An isoleucine set between an aspartate and a glutamate marks this site, a mostly helical patch on a polymerase nucleotidyl transferase domain-containing protein. Variants of a 78-residue minibinder were compared here one at a time, each with the best so far, called the working design. All structures and effects came from computational prediction, and none was measured.

Target sequence: MKSELGCLNKREEVVINSFVKELKEKLGDEIVSIRLFGSKARGDFYQDSDIDIFILVKEKTSYIRSKLAEITANYDIEYGLPLSPVLYDLFEYQKNKELGSFFFENVEKEGILL

Starting binder: GPLTEEEHRAVMRLFHELFRKLKAKARVEAGGDPERKRAILARNPLYRTSKERFIRLLAGIPLSAGEIEELKRNVAQQ

The predicted pose of the binder on its target:
Amino acid sequence: MKSELGCLNKREEVVINSFVKELKEKLGDEIVSIRLFGSKARGDFYQDSDIDIFILVKEKTSYIRSKLAEITANYDIEYGLPLSPVLYDLFEYQKNKELGSFFFENVEKEGILL
Amino acid sequence: GPLTEEEHRAVMRLFHELFRKLKAKARVEAGGDPERKRAILARNPLYRTSKERFIRLLAGIPLSAGEIEELKRNVAQQ
């Protein structure tokens, strides 16, 4: 059964919602989708497991990479959560889907849209 | 050359350890006041430099060997 935010506890949920909101506000129309994936989406996590975030954008520019890094650093440092965002653009996404990438299959199967 | 996945994780753990230590010291200095803690950290040159390097690492810009060695020393000294 798929929960709304996977296996995040309440504090993690509040912080992740804020992080996603800031990404959408700061990056705007460049965001195609943001998904929680990995062990926190599946439920097979440990204490200190990463919070894996799949971020799909229209185009990966140096500005987008830098802004994501800045926001991620602020949240990582402030809240002490092990945020692990990965960034892909539409070209990379389509190419990897065509190649049958196990990683992209898992994000599609297990990922929770945020 | 670029860091291996294991080397990258090791550097990430060092940053996390450093920030944890710096935040803990700032919290004590601030007497538990979160606004004072943030101000103390914002003025701390080690925090500022380390945060800039952390942002560069997250953006995919490699740290120099000297920067990695300095990080190791900073963690040990805190």
């Amino acid at each position: 059964m798929k929960s709304e935010l996977g296996c995040l506890n309440k504090r993690e949920e509040v912080v992740i919602n804020s992080f996603v909101k800031e990404l959408k506000e700061k990056l705007g129309d460049e965001i195609v989708s943001i998904r929680l994936f990995g062990s926190k989406a599946r439920g097979d996590f440990y204490q200190d497991s990463d919070i894996d975030i799949f971020i799909l954008v229209k185009e990966k520019t140096s500005y987008i990479r830098s802004k994501l890094a800045e926001i991620t650093a602020n949240y990582d440092i402030e809240y002490g959560l092990p945020l692990s965002p990965v960034l892909y653009d539409l070209f990379e996404y389509q190419k990897n889907k065509e190649l049958g990438s196990f990683f992209f299959e898992n994000v599609e199967k297990e990922g929770i849209l945020l | 050359g670029p860091l291996t996945e294991e080397e990258h994780r090791a550097v990430m753990r060092l940053f996390h350890e450093l920030f944890r230590k710096l935040k803990a010291k700032a919290r004590v200095e601030a007497g538990g006041d979160p606004e004072r803690k943030r101000a103390i950290l914002a003025r701390n040159p080690l925090y500022r430099t380390s945060k800039e390097r952390f942002i560069r690492l997250l953006a995919g810009i490699p740290l120099s060997a000297g920067e990695i060695e300095e990080l190791k020393r900073n963690v040990a000294q805190q």

At the start, the binder's first helix placed H16 against target D76, and F19 and K23 against target I77. From its third helix, Y47, K51 and F54 also met I77, while I55 and L58 lay farther along the target helix, around A69 and A73.

The first variant combined R38E, N44D and Y47F, and it outperformed the starting binder in silico. Binder F47 lay against target I77 as the tyrosine had, and losing the hydroxyl may have suited that nonpolar neighbor. D44, in a loop, made no lasting contact, while E38 in the second helix put a negative charge near target E78, normally a drawback. No single swap could be credited, and all three were carried into the working design.

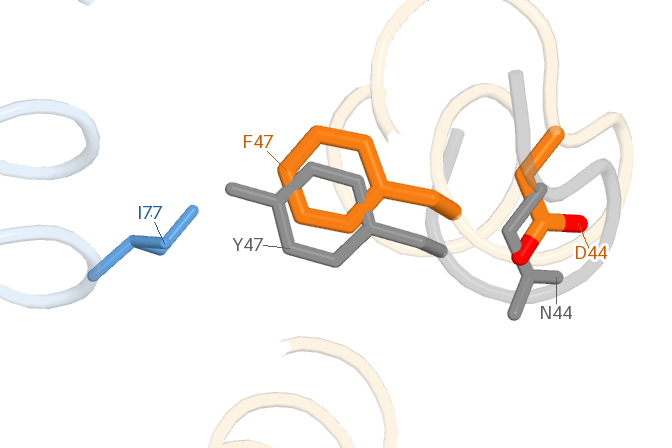
Y47F and N44D with target I77, showing old side chains in gray, new ones in orange and target residues in blue. Dashes in these pictures mark polar contacts in a single prediction; the description keeps to bonds found in a majority of the models.

Together, K37Y, F47Y and L58G were predicted to diminish binding sharply. Binder L58 had covered target A69, T72 and A73, whereas glycine only grazed A69 and may also have loosened the helix. Y47 still met I77, though K23 no longer rested against it, and position 37 stayed clear of the target.

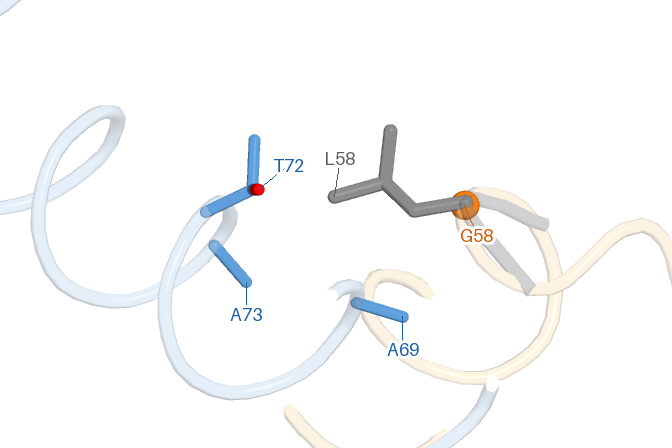
L58G with target A69, T72 and A73.

The predicted effect of K23G, F54M and I55L was strongly negative. The binder could not be placed reliably, so the new contacts were unknown. The swaps had removed K23's hydrogen bonds to the target backbone at I77 and E78 and reshaped two nonpolar side chains over A73, and any of this could have mattered.

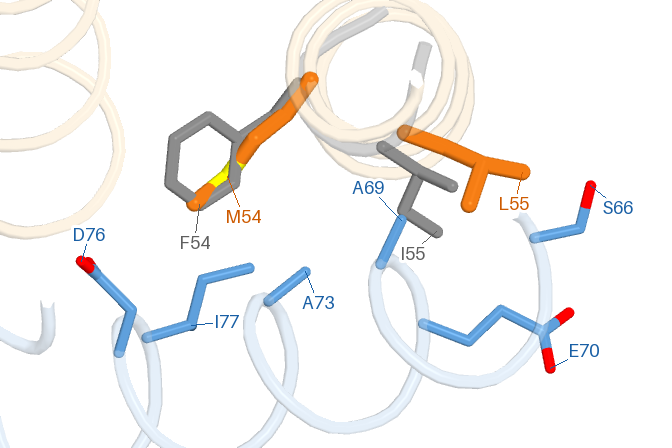
I55L and F54M, laid onto the earlier design's pose, with target A69, E70, A73, D76 and I77.

K23Y on its own underperformed in silico. The tyrosine leaned against target I77 and E78 but made neither of the lysine's backbone hydrogen bonds. Added surface contact, including some between binder H16 and target P82, apparently could not replace them.

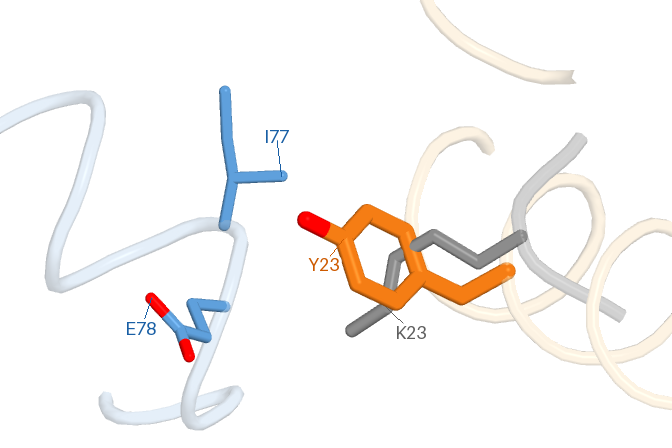
K23Y with target I77 and E78.

A variant with H16R, K23I and K51M was predicted to be very harmful. Binder R16 formed a salt bridge with target D76 and a hydrogen bond to the L83 backbone. However, I23 only brushed I77, and M51 kept the I77 contact without the lysine's hydrogen bond to target N74. Losing the polar tips of both lysines plausibly outweighed any gain.

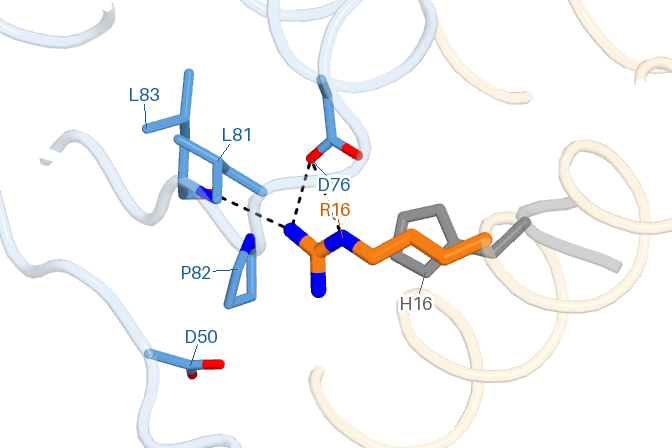
H16R with target D76, P82 and L83.

I55F alone had a large negative predicted effect and left the binder's position uncertain. The isoleucine had fitted against target A69, E70 and A73, where there may have been too little room for a rigid ring.

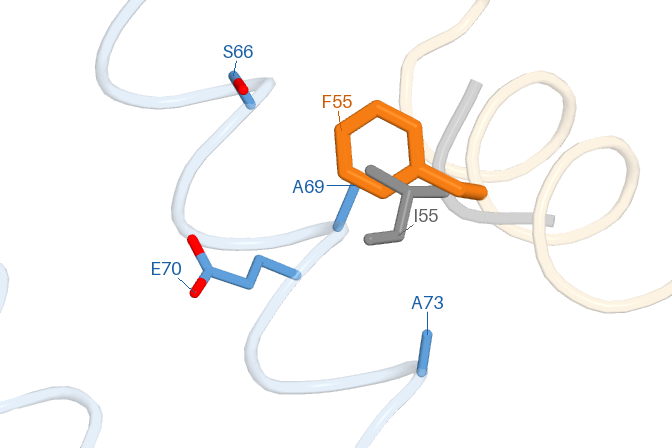
I55F with target A69, E70 and A73.

The single swap K51F was predicted to diminish binding greatly, again without a trustworthy model of the complex. Lysine had offered a carbon chain to target I77 and an amine to N74. Phenylalanine could not donate that hydrogen bond, and its bulk may have added to the cost.

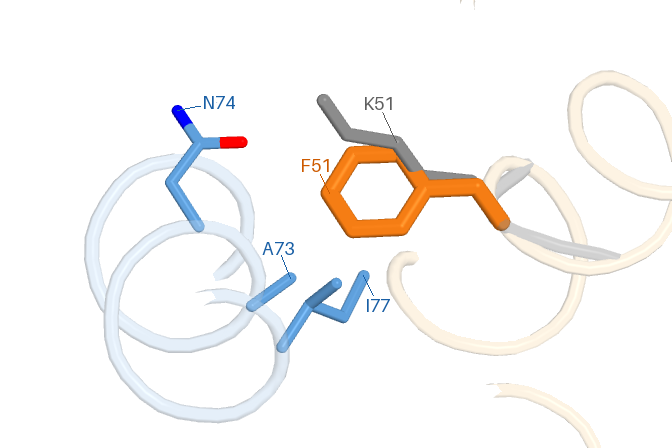
K51F, laid onto the earlier design's pose, with target A73, N74 and I77.

K23R underperformed the working design in silico. Arginine preserved the charge and the hydrogen bond to target I77's backbone but lost the one to E78, while binder H16 traded close packing with D76 for contact with P82. As with tyrosine, the result suggested that lysine's particular hydrogen-bonding geometry mattered.

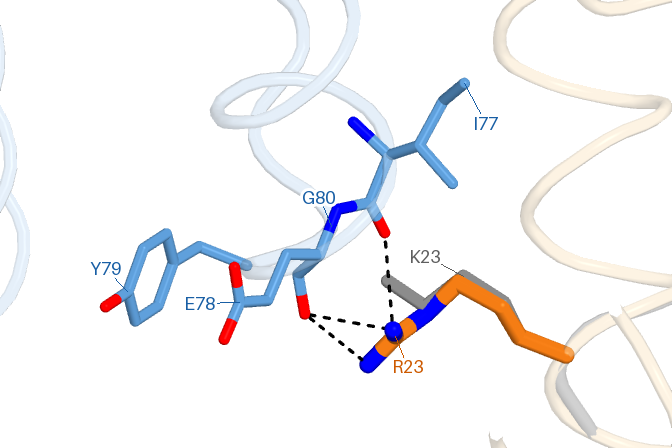
K23R, with the old binder laid onto the new pose, beside target I77 and E78.

Combining F19V, K37N and L58V was predicted to be highly harmful. Binder V19 fell short of target I77, V58 exchanged A73 for L68, and N37 remained out of contact. The binder settled differently, gaining hydrogen bonds from E5 to target Y88 and from H16 to target D50 but losing K23's bond to E78. The smaller nonpolar side chains may have failed to hold it in place.

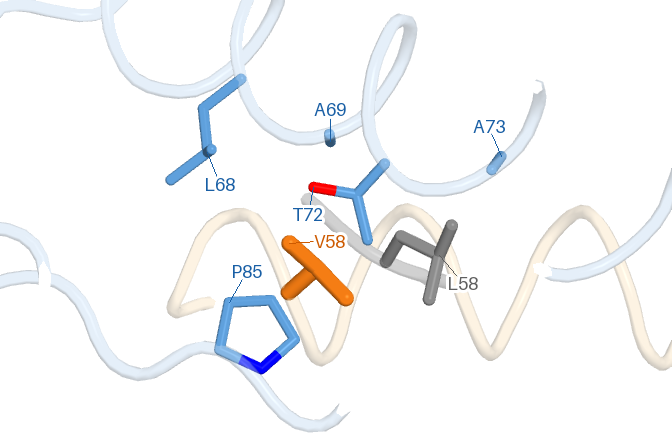
L58V with target L68, A69, T72 and A73.

For H16R, F47Y and F54W together, the predicted effect was negative. Binder R16 paired with target D76 and touched P82, but W54 kept only A73 and D76, and Y47 made scant contact with I77. Poorer coverage of that isoleucine was a likely cause, though the swaps could not be separated.

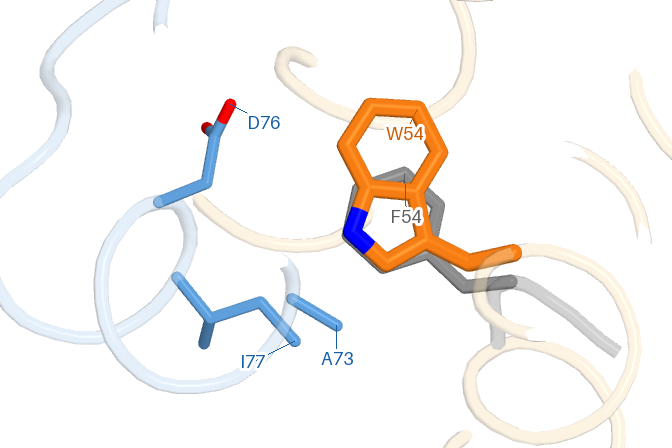
F54W with target A73, D76 and I77.

The variant carrying K23R, F54L and L58A underperformed by a wide margin in silico and yielded no dependable placement. K23R had already been unfavorable alone, and shrinking binder F54 and L58 probably also thinned the nonpolar surface facing target A73.

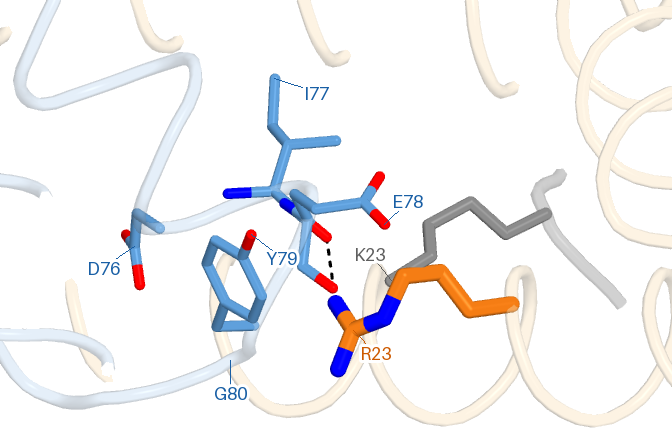
K23R with target D76, I77 and E78.

H16Q was predicted to be harmless, leaving things about level, and was not carried forward. Glutamine lay against target D76 and hydrogen-bonded to it just as histidine had, which suggested that the ring itself was dispensable.

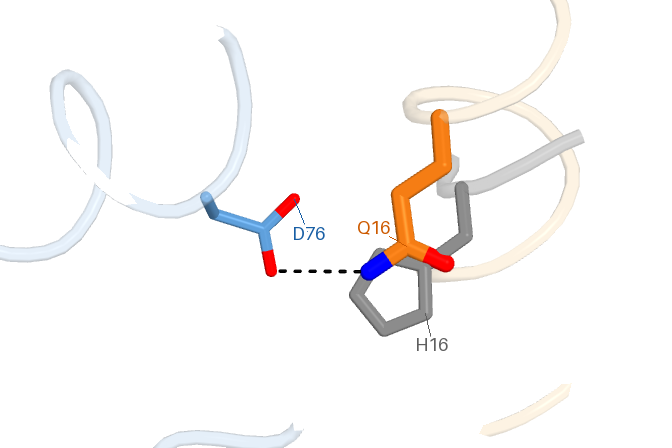
H16Q with target D76.

By itself, F54V was predicted to diminish binding severely. Phenylalanine had spanned target A73, D76 and I77, but valine reached only A73, and binder H16 lost its hydrogen bond to D76. The ring seemed both to fill the middle of the interface and to support the polar contact beside it.

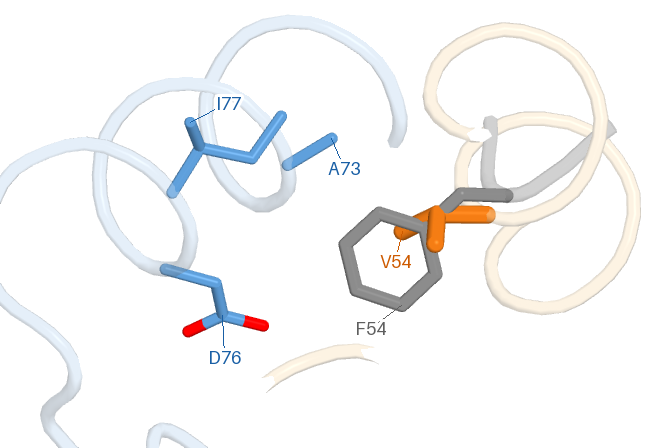
F54V with target A73, D76 and I77.

F19Y, K37Y and I55M had a strongly negative predicted effect as a set. Binder Y19 still met target I77 and Y37 had no stable partner, while M55 retained E70 but left A69 and A73. The binder moved, and K23 lost its packing against I77. Flexible methionine may have fitted the alanines less well, though its share of the loss was not isolated.

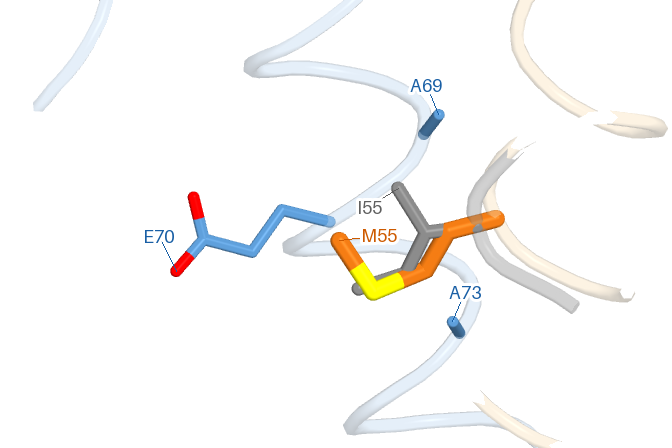
I55M with target A69, E70 and A73.

With F19R, K23F and L58I, the design underperformed badly in silico. Binder R19 left target I77 for a salt bridge with D76 and a hydrogen bond to the G80 backbone, and I58 gave up A73 while gaining L68 and P85. F23 touched I77 without the lysine's hydrogen bonds. In the altered orientation, K51 lost its bond to N74 and F54 lost I77, losses that new contacts with target D50, S84 and Y88 apparently did not offset.

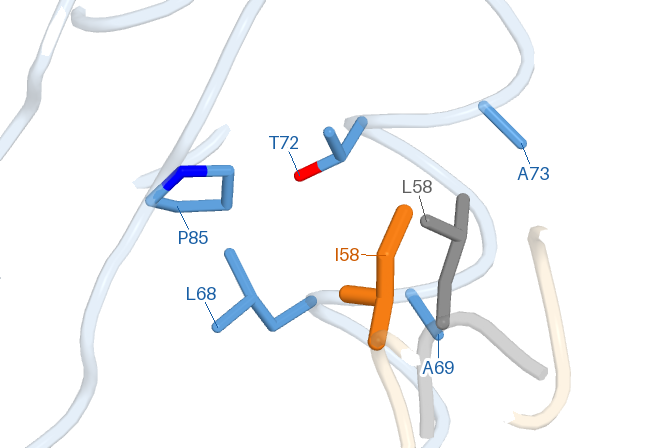
L58I with target L68, A69, T72 and P85.

H16R alone was predicted to boost binding and joined the working design. Where histidine had hydrogen-bonded to target D76, the longer, positively charged arginine formed a salt bridge, lay against P82 and reached the backbone of L83 with a hydrogen bond. This suggested that the earlier variants containing H16R had been held back by their other swaps.

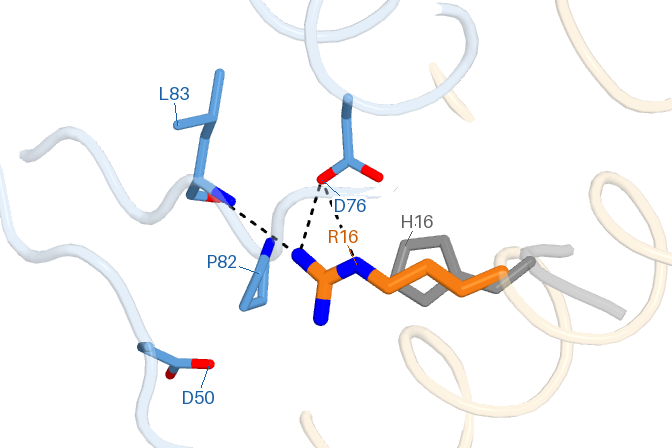
H16R with target D76, P82 and L83.

The best design overall carried H16R, R38E, N44D and Y47F. It far outperformed the starting binder in silico, and its interface was modelled with confidence.

Final binder: GPLTEEEHRAVMRLFRELFRKLKAKARVEAGGDPERKEAILARDPLFRTSKERFIRLLAGIPLSAGEIEELKRNVAQQ

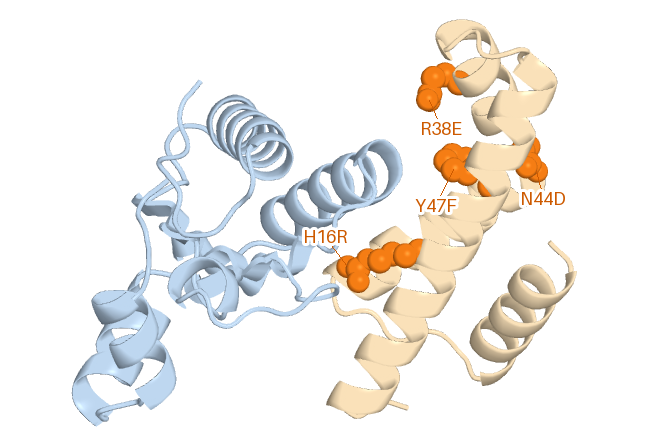
The whole final complex, with the target in pale blue, the binder in pale orange and side chains that differ from the start as orange spheres.

Overall, the predictions favored nonpolar cover over target I77 and the alanines before it. Binder F54 spanned A73, D76 and I77, with F19 and F47 also meeting I77, while I55 and L58 covered A69 and A73. Around this core, they favored arginine at binder position 16 for target D76 and the L83 backbone, lysine at 23 for the I77 and E78 backbone, and lysine at 51 for N74.

The clearest things to avoid, judging from single swaps, were a small side chain at binder position 54, an aromatic ring at 51 or 55, and tyrosine or arginine at 23. Every variant that altered F19 or L58 also fared much worse in the predictions, though always alongside other swaps. The individual value of E38, D44 and F47 remained unresolved.